Student: Which surface of the target does this nanobody cover?

Tutor: It covers a patch made mostly of strands, with an adjoining loop, on a SiaC family regulatory phosphoprotein domain-containing protein from Bacteroidota. Every structure and binding outcome here comes from computation, not experiment.

Student: The target sequence is: MPEKLIIDSTEDTPKVIFDAENKIFQISERSLPENAIGFYESLLNWLTQYSKNPIELTIFDFKLEYFNTASAKQIAKILLILENIGKKKNVVINWYFKKEDADMLSSGTRFSKLINLNFNFAEY

The starting nanobody is: EVQLVESGGGLVQPGGSLRLSCAASGFLFGLNLMSWVRQAPGKGLEWVATILSKGNRKDYVDSVKGRFTISRDNAKKSLYLQMNSLRAEDTAVYYCAKTIYVFTDLEIQYRGQGTLVTVSS

Predicted structure:
């Protein structure tokens, strides 16, 4: 069980809360990092370690106002790790989108067609 | 506009069965988990059952386990509750609900107007 990973947001990087003890898994705000691979490396490493002994039900929140193409590739990698966890334990993806944000809804819908996980779409 | 329309309620004797249906529209039904909640006369809302979007996980309140079965048909945008071995304490208005997990708690985003189930001799 990895220790919790808490990253405060910046102007161009998201807020991250990975806390398995309290069952909180959230990426929120905006993702526009200059080096997406570098920023997401710790998130991917954390999730890889978590995948070795996940909790019974993982509820994972994507509450992003915006993300660039480089971040989308990293989000896909996160979802693939979660899909592998979903083969052994239960995983639910909460995909949040702001009212009238058709692009964010479309992005989540496209991921839901590619990733074999239960999604839940919520307007905020 | 989200719409949830329940049907199938009625009067039934103890030990009897009913099947509730819910027709959903105005949202991506197949991409969202769904729940049944109920409200007994003079009581608050009680969560009854939840089914995930793909139908591969179902959870029930302890008082109905083994007697009630939640199911869904995503092609028909429909949610169901099969209620067997009904008891007087199951008397309630049953609501179809679009719910979401907020951390470990379920919250209702939308619900229908409900269908009355009365279990009485």
């Amino acid at each position: 069980m990895p220790e919790k990973l808490i990253i405060d947001s910046t102007e161009d990087t998201p807020k991250v809360i990975f806390d398995a003890e309290n069952k909180i898994f959230q990426i929120s705000e905006r993702s526009l990092p200059e080096n997406a691979i570098g920023f997401y490396e710790s998130l991917l490493n954390w999730l890889t370690q978590y995948s070795k002994n996940p909790i019974e039900l993982t509820i994972f929140d994507f509450k992003l106002e915006y993300f660039n193409t480089a971040s989308a590739k990293q989000i896909a990698k996160i979802l693939l790790i979660l899909e592998n966890i979903g083969k052994k334990k239960n995983v639910v993806i909460n995909w949040y989108f702001k009212k009238e944000d058709a692009d964010m809804l479309s992005s989540g819908t496209r991921f839901s067609k590619l990733i074999n996980l239960n999604f839940n779409f919520a307007e905020y | 506009e989200v719409q949830l329309v329940e049907s199938g309620g009625g009067l039934v004797q103890p030990g009897g069965s009913l099947r509730l249906s819910c027709a959903a529209s105005g949202f991506l039904f197949g991409l969202n988990l769904m729940s049944w909640v109920r409200q007994a006369p003079g009581k608050g809302l009680e969560w009854v059952a939840t089914i995930l979007s793909k139908g591969n996980r179902k959870d029930y309140v302890d008082s109905v386990k083994g007697r009630f079965t939640i199911s869904r048909d995503n092609a028909k945008k429909s949610l169901y509750l099969q209620m067997n071995s009904l008891r007087a304490e199951d008397t309630a208005v049953y609501y179809c609900a679009k719910t979401i997990y907020v951390f470990t708690d379920l919250e209702i985003q939308y619900r229908g107007q409900g269908t009355l189930v009365t279990v009485s001799s």

With each chain numbered sequentially, not by an antibody scheme, where do the binder's loops sit?

Tutor: CDR1 lies against target Asn120 and Phe121, and CDR2 gathers around target Asn118. CDR3 reaches across to target Lys23, Ile24, Leu57, Ile59 and Asn94. Each variant is made from the template, meaning the best design so far, and compared with it.

Student: What happens with N56G+F103G?

Tutor: The variant is predicted to bind far worse. In the template, binder Asn56 in CDR2 hydrogen-bonds to target Asn118, and binder Phe103 in CDR3 rests against target Ile24. The glycines remove both side chains, and no reliable placement of the binder emerges. This pair alone cannot show which loss matters.

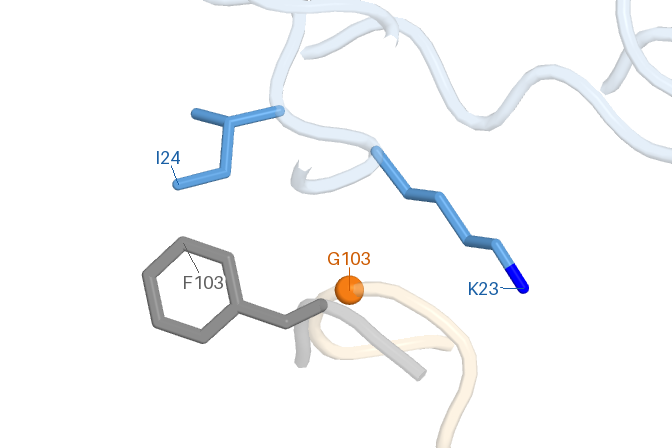
The F103G edit near target Lys23 and Ile24, with the old side chain gray, the new one orange and target residues blue. The close-ups each come from a single predicted structure, whose polar contacts are dashed; the text follows the consensus of the predictions, so the two can differ.

Student: How about S53T+K54N in CDR2?

Tutor: Predicted affinity falls steeply. Binder Ser53 hydrogen-bonds to target Asn118 and the backbone of Phe119, while binder Lys54 lies along target Leu117 and Asn118. Threonine adds a methyl group that could crowd those bonds, and asparagine lacks lysine's long hydrocarbon stem. Either might hurt, but the new complex is too uncertain to tell.

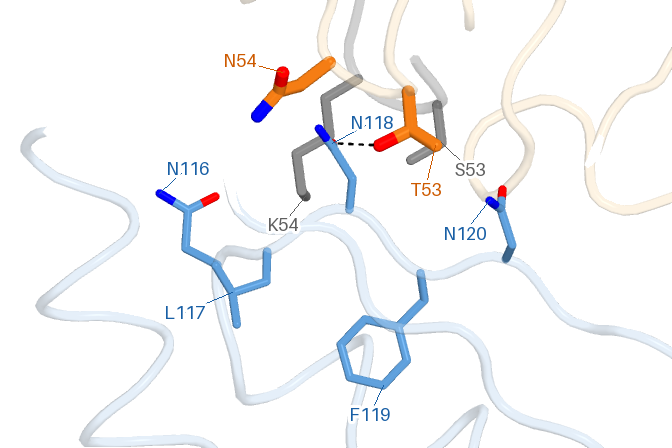
The S53T+K54N edits beside the target stretch from Asn116 to Asn120.

Student: What does Y101F do in CDR3?

Tutor: It is predicted to bind worse. Binder Tyr101 sits against target Leu57 and Ile59, and its backbone hydrogen-bonds to target Asn94. Phenylalanine keeps the ring and drops only the hydroxyl, so that group seems useful. Without a dependable structure for the variant, the contacts do not say why.

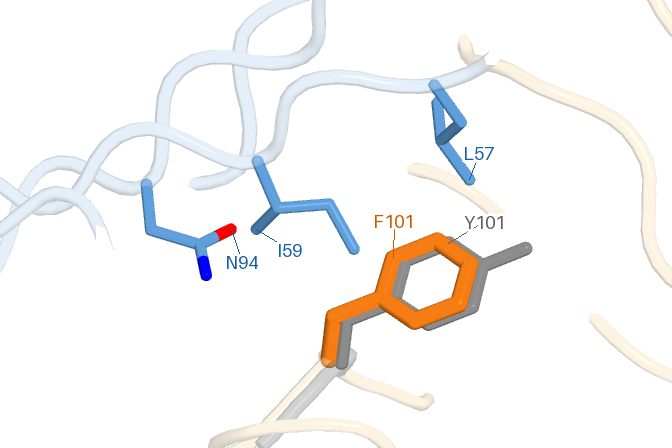
The Y101F edit with target Leu57, Ile59 and Asn94.

Student: And N32G in CDR1?

Tutor: There is a large fall in predicted affinity. Binder Asn32 hydrogen-bonds to the backbone of target Phe121, in a strand. Glycine has no side chain to offer a backbone partner and may also loosen the loop. That is an inference, since the variant's position on the target is unresolved.

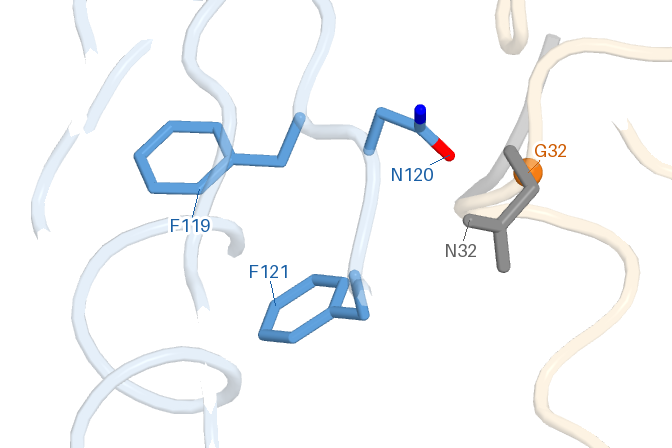
The N32G edit with target Phe119, Asn120 and Phe121.

Student: What about N56T by itself?

Tutor: This variant is predicted to bind much worse. It has no trustworthy docked arrangement to inspect. Threonine is polar, but it is shorter than asparagine and branches near the backbone, so it probably cannot reproduce the bond from binder Asn56 to target Asn118.

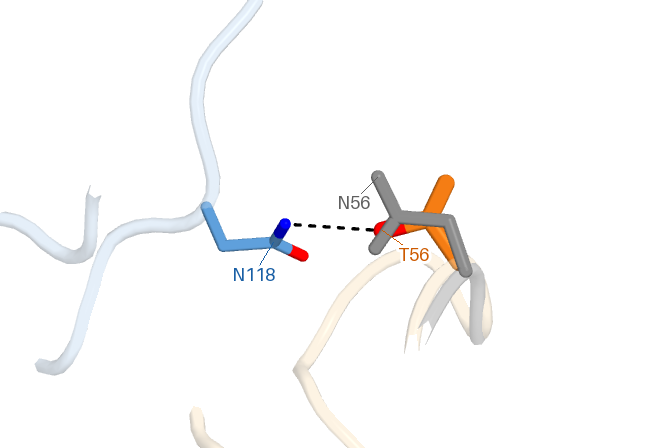
The N56T edit next to target Asn118.

Student: How does G55E+N56S fare?

Tutor: Predicted affinity falls sharply. Binder Gly55 has no consistent contact with the target, though a glycine can help a loop turn. Glutamate adds bulk and charge there, while serine replaces the amide that bonds to target Asn118. The binding geometry becomes uncertain, and the two effects cannot be separated.

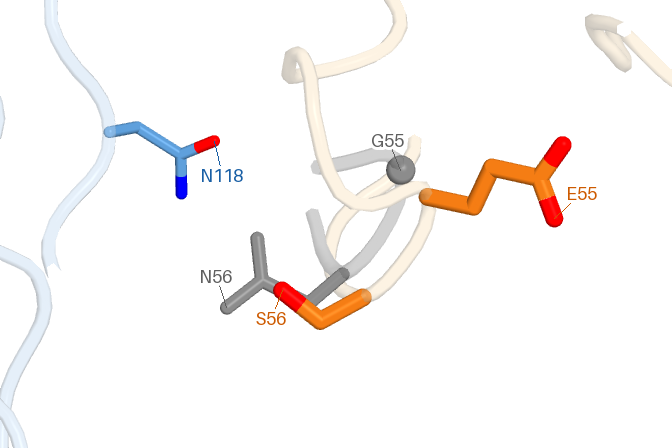
The G55E+N56S edits with target Asn118.

Student: What comes of F103L?

Tutor: Predicted affinity is essentially unchanged, and the starting design remains the template. Binder Leu103 leans on target Ile24 just as phenylalanine does. An aliphatic side chain can evidently make this hydrophobic contact, which suggests that the aromatic ring contributes nothing special.

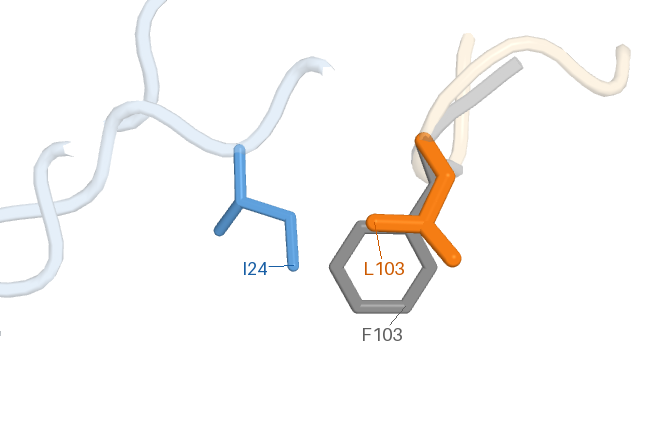
The F103L edit beside target Ile24.

Student: And Y101V?

Tutor: That one is predicted to bind far worse. Valine is hydrophobic, but probably too short to span target Leu57 and Ile59 as binder Tyr101 does, and no convincing complex results. The penalty exceeds that for phenylalanine, suggesting that the ring matters as well as the hydroxyl.

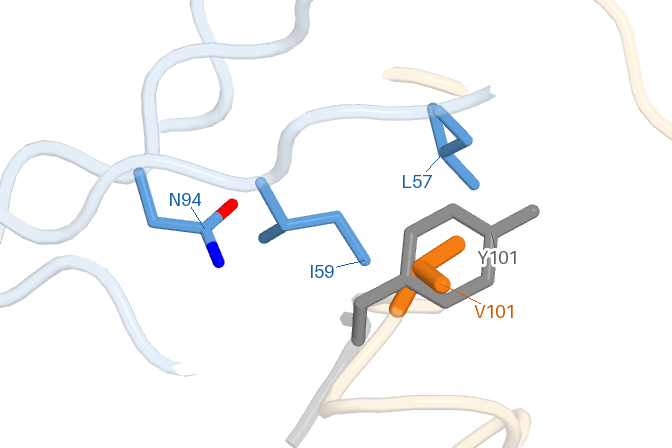
The Y101V edit with target Leu57, Ile59 and Asn94.

Student: What is the result of N32F+G55Y?

Tutor: Predicted affinity falls a long way. The binder loses the Asn32 amide at its link to the backbone of target Phe121, and gains a large ring in both CDR1 and CDR2. Lost hydrogen bonding or crowding could be responsible, but the variant cannot be placed with confidence.

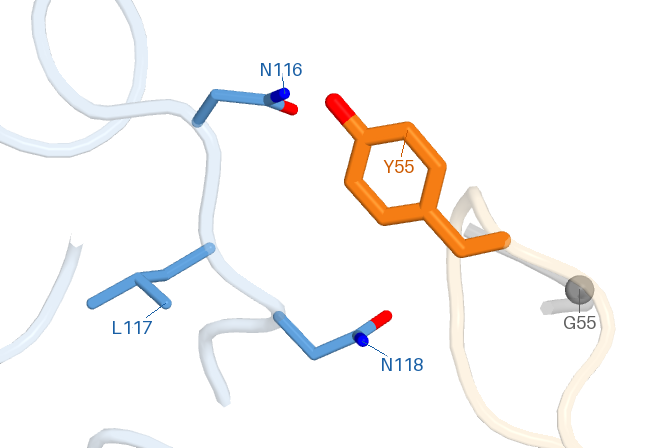
The G55Y edit, with the variant laid onto the template's pose, near target Asn116, Leu117 and Asn118.

Student: What about K54L+F103G?

Tutor: The variant is predicted to bind better, and it becomes the template with both edits. Binder Leu54 keeps lysine's contacts with target Leu117 and Asn118, including the backbone hydrogen bond to Asn118, and also reaches target Asn116. Binder Gly103 gives up target Ile24 and only grazes Ile59. Leucine may fit this target loop more snugly than a flexible, charged lysine, although neither edit is isolated. Since Gly103 is tolerated here, N56G looks the likelier cause of the fall with N56G+F103G.

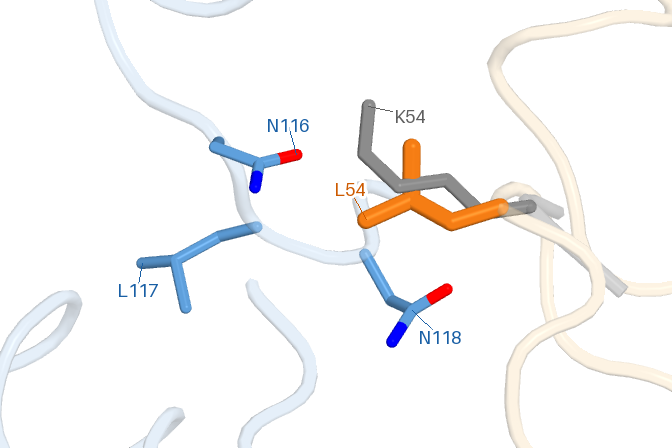
The K54L edit with target Asn116, Leu117 and Asn118.

Student: On that template, what does N56Q do?

Tutor: Predicted affinity falls. Binder Asn56 hydrogen-bonds to target Asn118, whereas Gln56 merely brushes it. Glutamine carries the same amide on a chain one carbon longer, so the bond appears to depend on reach as well as chemistry.

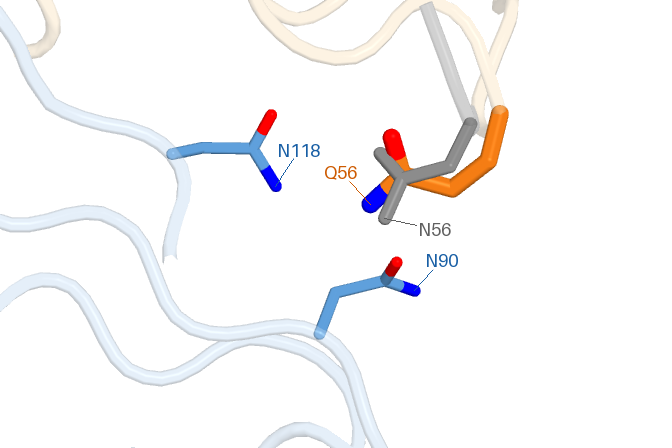
The N56Q edit with target Asn90 and Asn118.

Student: How does Y101F+G103L turn out?

Tutor: It is predicted to bind much worse. Binder Phe101 still meets target Leu57 and Ile59, keeps the backbone bond to target Asn94, and adds target Val92. Binder Leu103 trades glycine's faint contact with target Ile59 for packing against Ile24. These contacts do not explain the loss, though its direction agrees with Y101F alone.

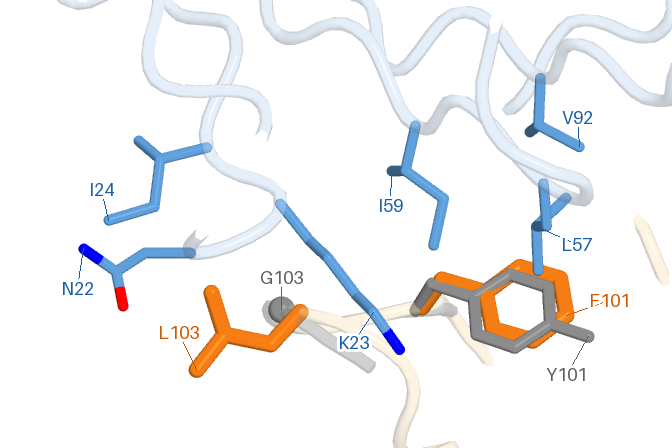
The Y101F+G103L edits with target Lys23, Ile24, Leu57, Ile59 and Val92.

Student: What happens with L31H in CDR1?

Tutor: The result is a fall in predicted affinity. In this template, binder Leu31 nestles against target Ser112, in a helix, and Phe121, and shares a backbone-to-backbone hydrogen bond with target Asn120. Histidine stays against Phe121 and hydrogen-bonds to Ser112, but the backbone bond disappears. The new polar contact may not repay that loss and the change in packing.

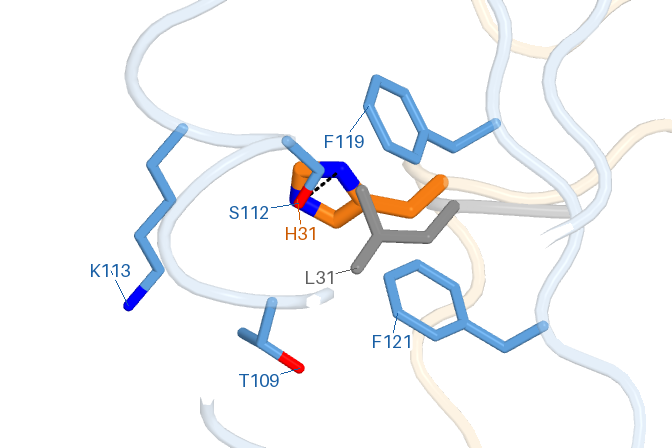
The L31H edit with target Thr109, Ser112, Lys113, Phe119 and Phe121.

Student: And K58T+Y101F?

Tutor: This pair is predicted to bind worse. Binder position 58, in CDR2, makes no lasting target contact as either lysine or threonine. Binder Phe101 again retains tyrosine's contacts and adds target Val92, so the contacts leave the result unexplained. Every variant with Y101F loses ground, which points to the missing hydroxyl without clearing K58T.

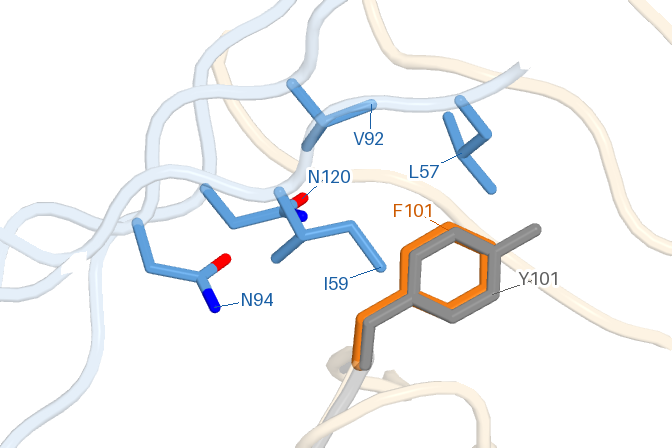
The Y101F edit with target Leu57, Ile59, Val92, Asn94 and Asn120.

Student: What does S53M+Y110V give?

Tutor: Predicted affinity falls heavily. Binder Tyr110 in CDR3 only skims target Glu123, whereas binder Ser53 is hydrogen-bonded to target Asn118 and Phe119. Methionine is larger and has no hydroxyl, making it the more plausible culprit. Still, the edits come together, and there is no reliable complex to examine.

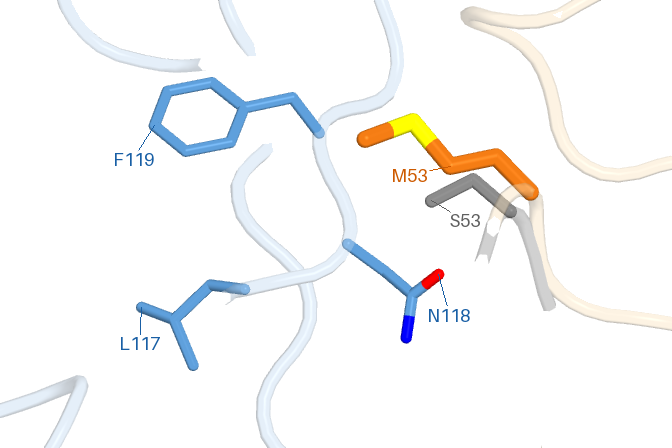
The S53M edit with target Leu117, Asn118 and Phe119.

Student: How about L33M in CDR1?

Tutor: The variant is predicted to bind far better and becomes the template. Like leucine, binder Met33 presses against target Asn120 and hydrogen-bonds to it through the backbone. Elsewhere, binder Tyr101 gains contact with target Val92. The unbranched, flexible methionine may let the loops settle more closely, but the unchanged local contacts do not account for so large a gain.

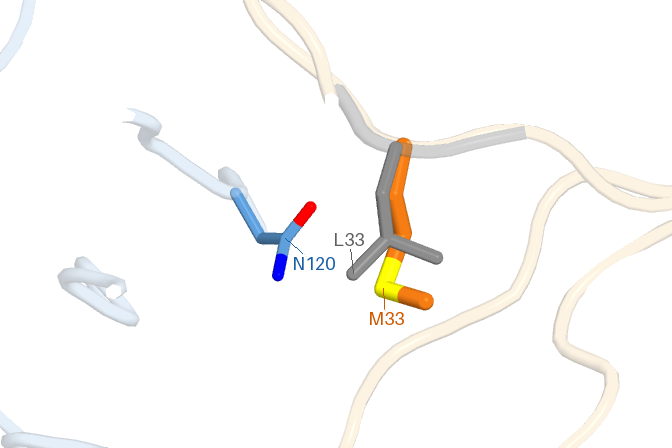
The L33M edit beside target Asn120.

Student: Which design is best overall?

Tutor: The one carrying L33M+K54L+F103G, which has a confidently modelled interface and is predicted to bind far better than the start. Its sequence is: EVQLVESGGGLVQPGGSLRLSCAASGFLFGLNMMSWVRQAPGKGLEWVATILSLGNRKDYVDSVKGRFTISRDNAKKSLYLQMNSLRAEDTAVYYCAKTIYVGTDLEIQYRGQGTLVTVSS

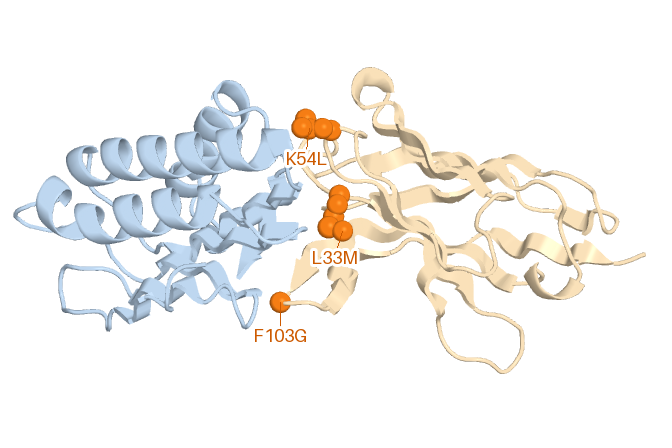
The whole final complex, with the target pale blue, the binder pale orange and the side chains that differ from the start as orange spheres.

Student: So what does this target want from a binder?

Tutor: The predictions favor precise hydrogen bonding along target Asn118 to Phe121, with hydrophobic packing around it. On the binder, that means a small hydroxyl side chain at Ser53 and short amides at Asn32 and Asn56, while Lys98 also bonds to the target backbone. For packing, they favor binder Leu31 against target Phe121, a flexible Met33 against target Asn120, and Tyr101, with both ring and hydroxyl, over target Leu57, Ile59 and Val92.

Binder Leu54 on the target loop is favored too, though only in company with Gly103, and binder position 103 seems not to need a ring. The predictions argue against changing the reach of binder Asn56, replacing Asn32, trimming Tyr101 or putting histidine at position 31. On the weaker evidence of paired edits, they also discourage adding bulk at binder Ser53 or Gly55.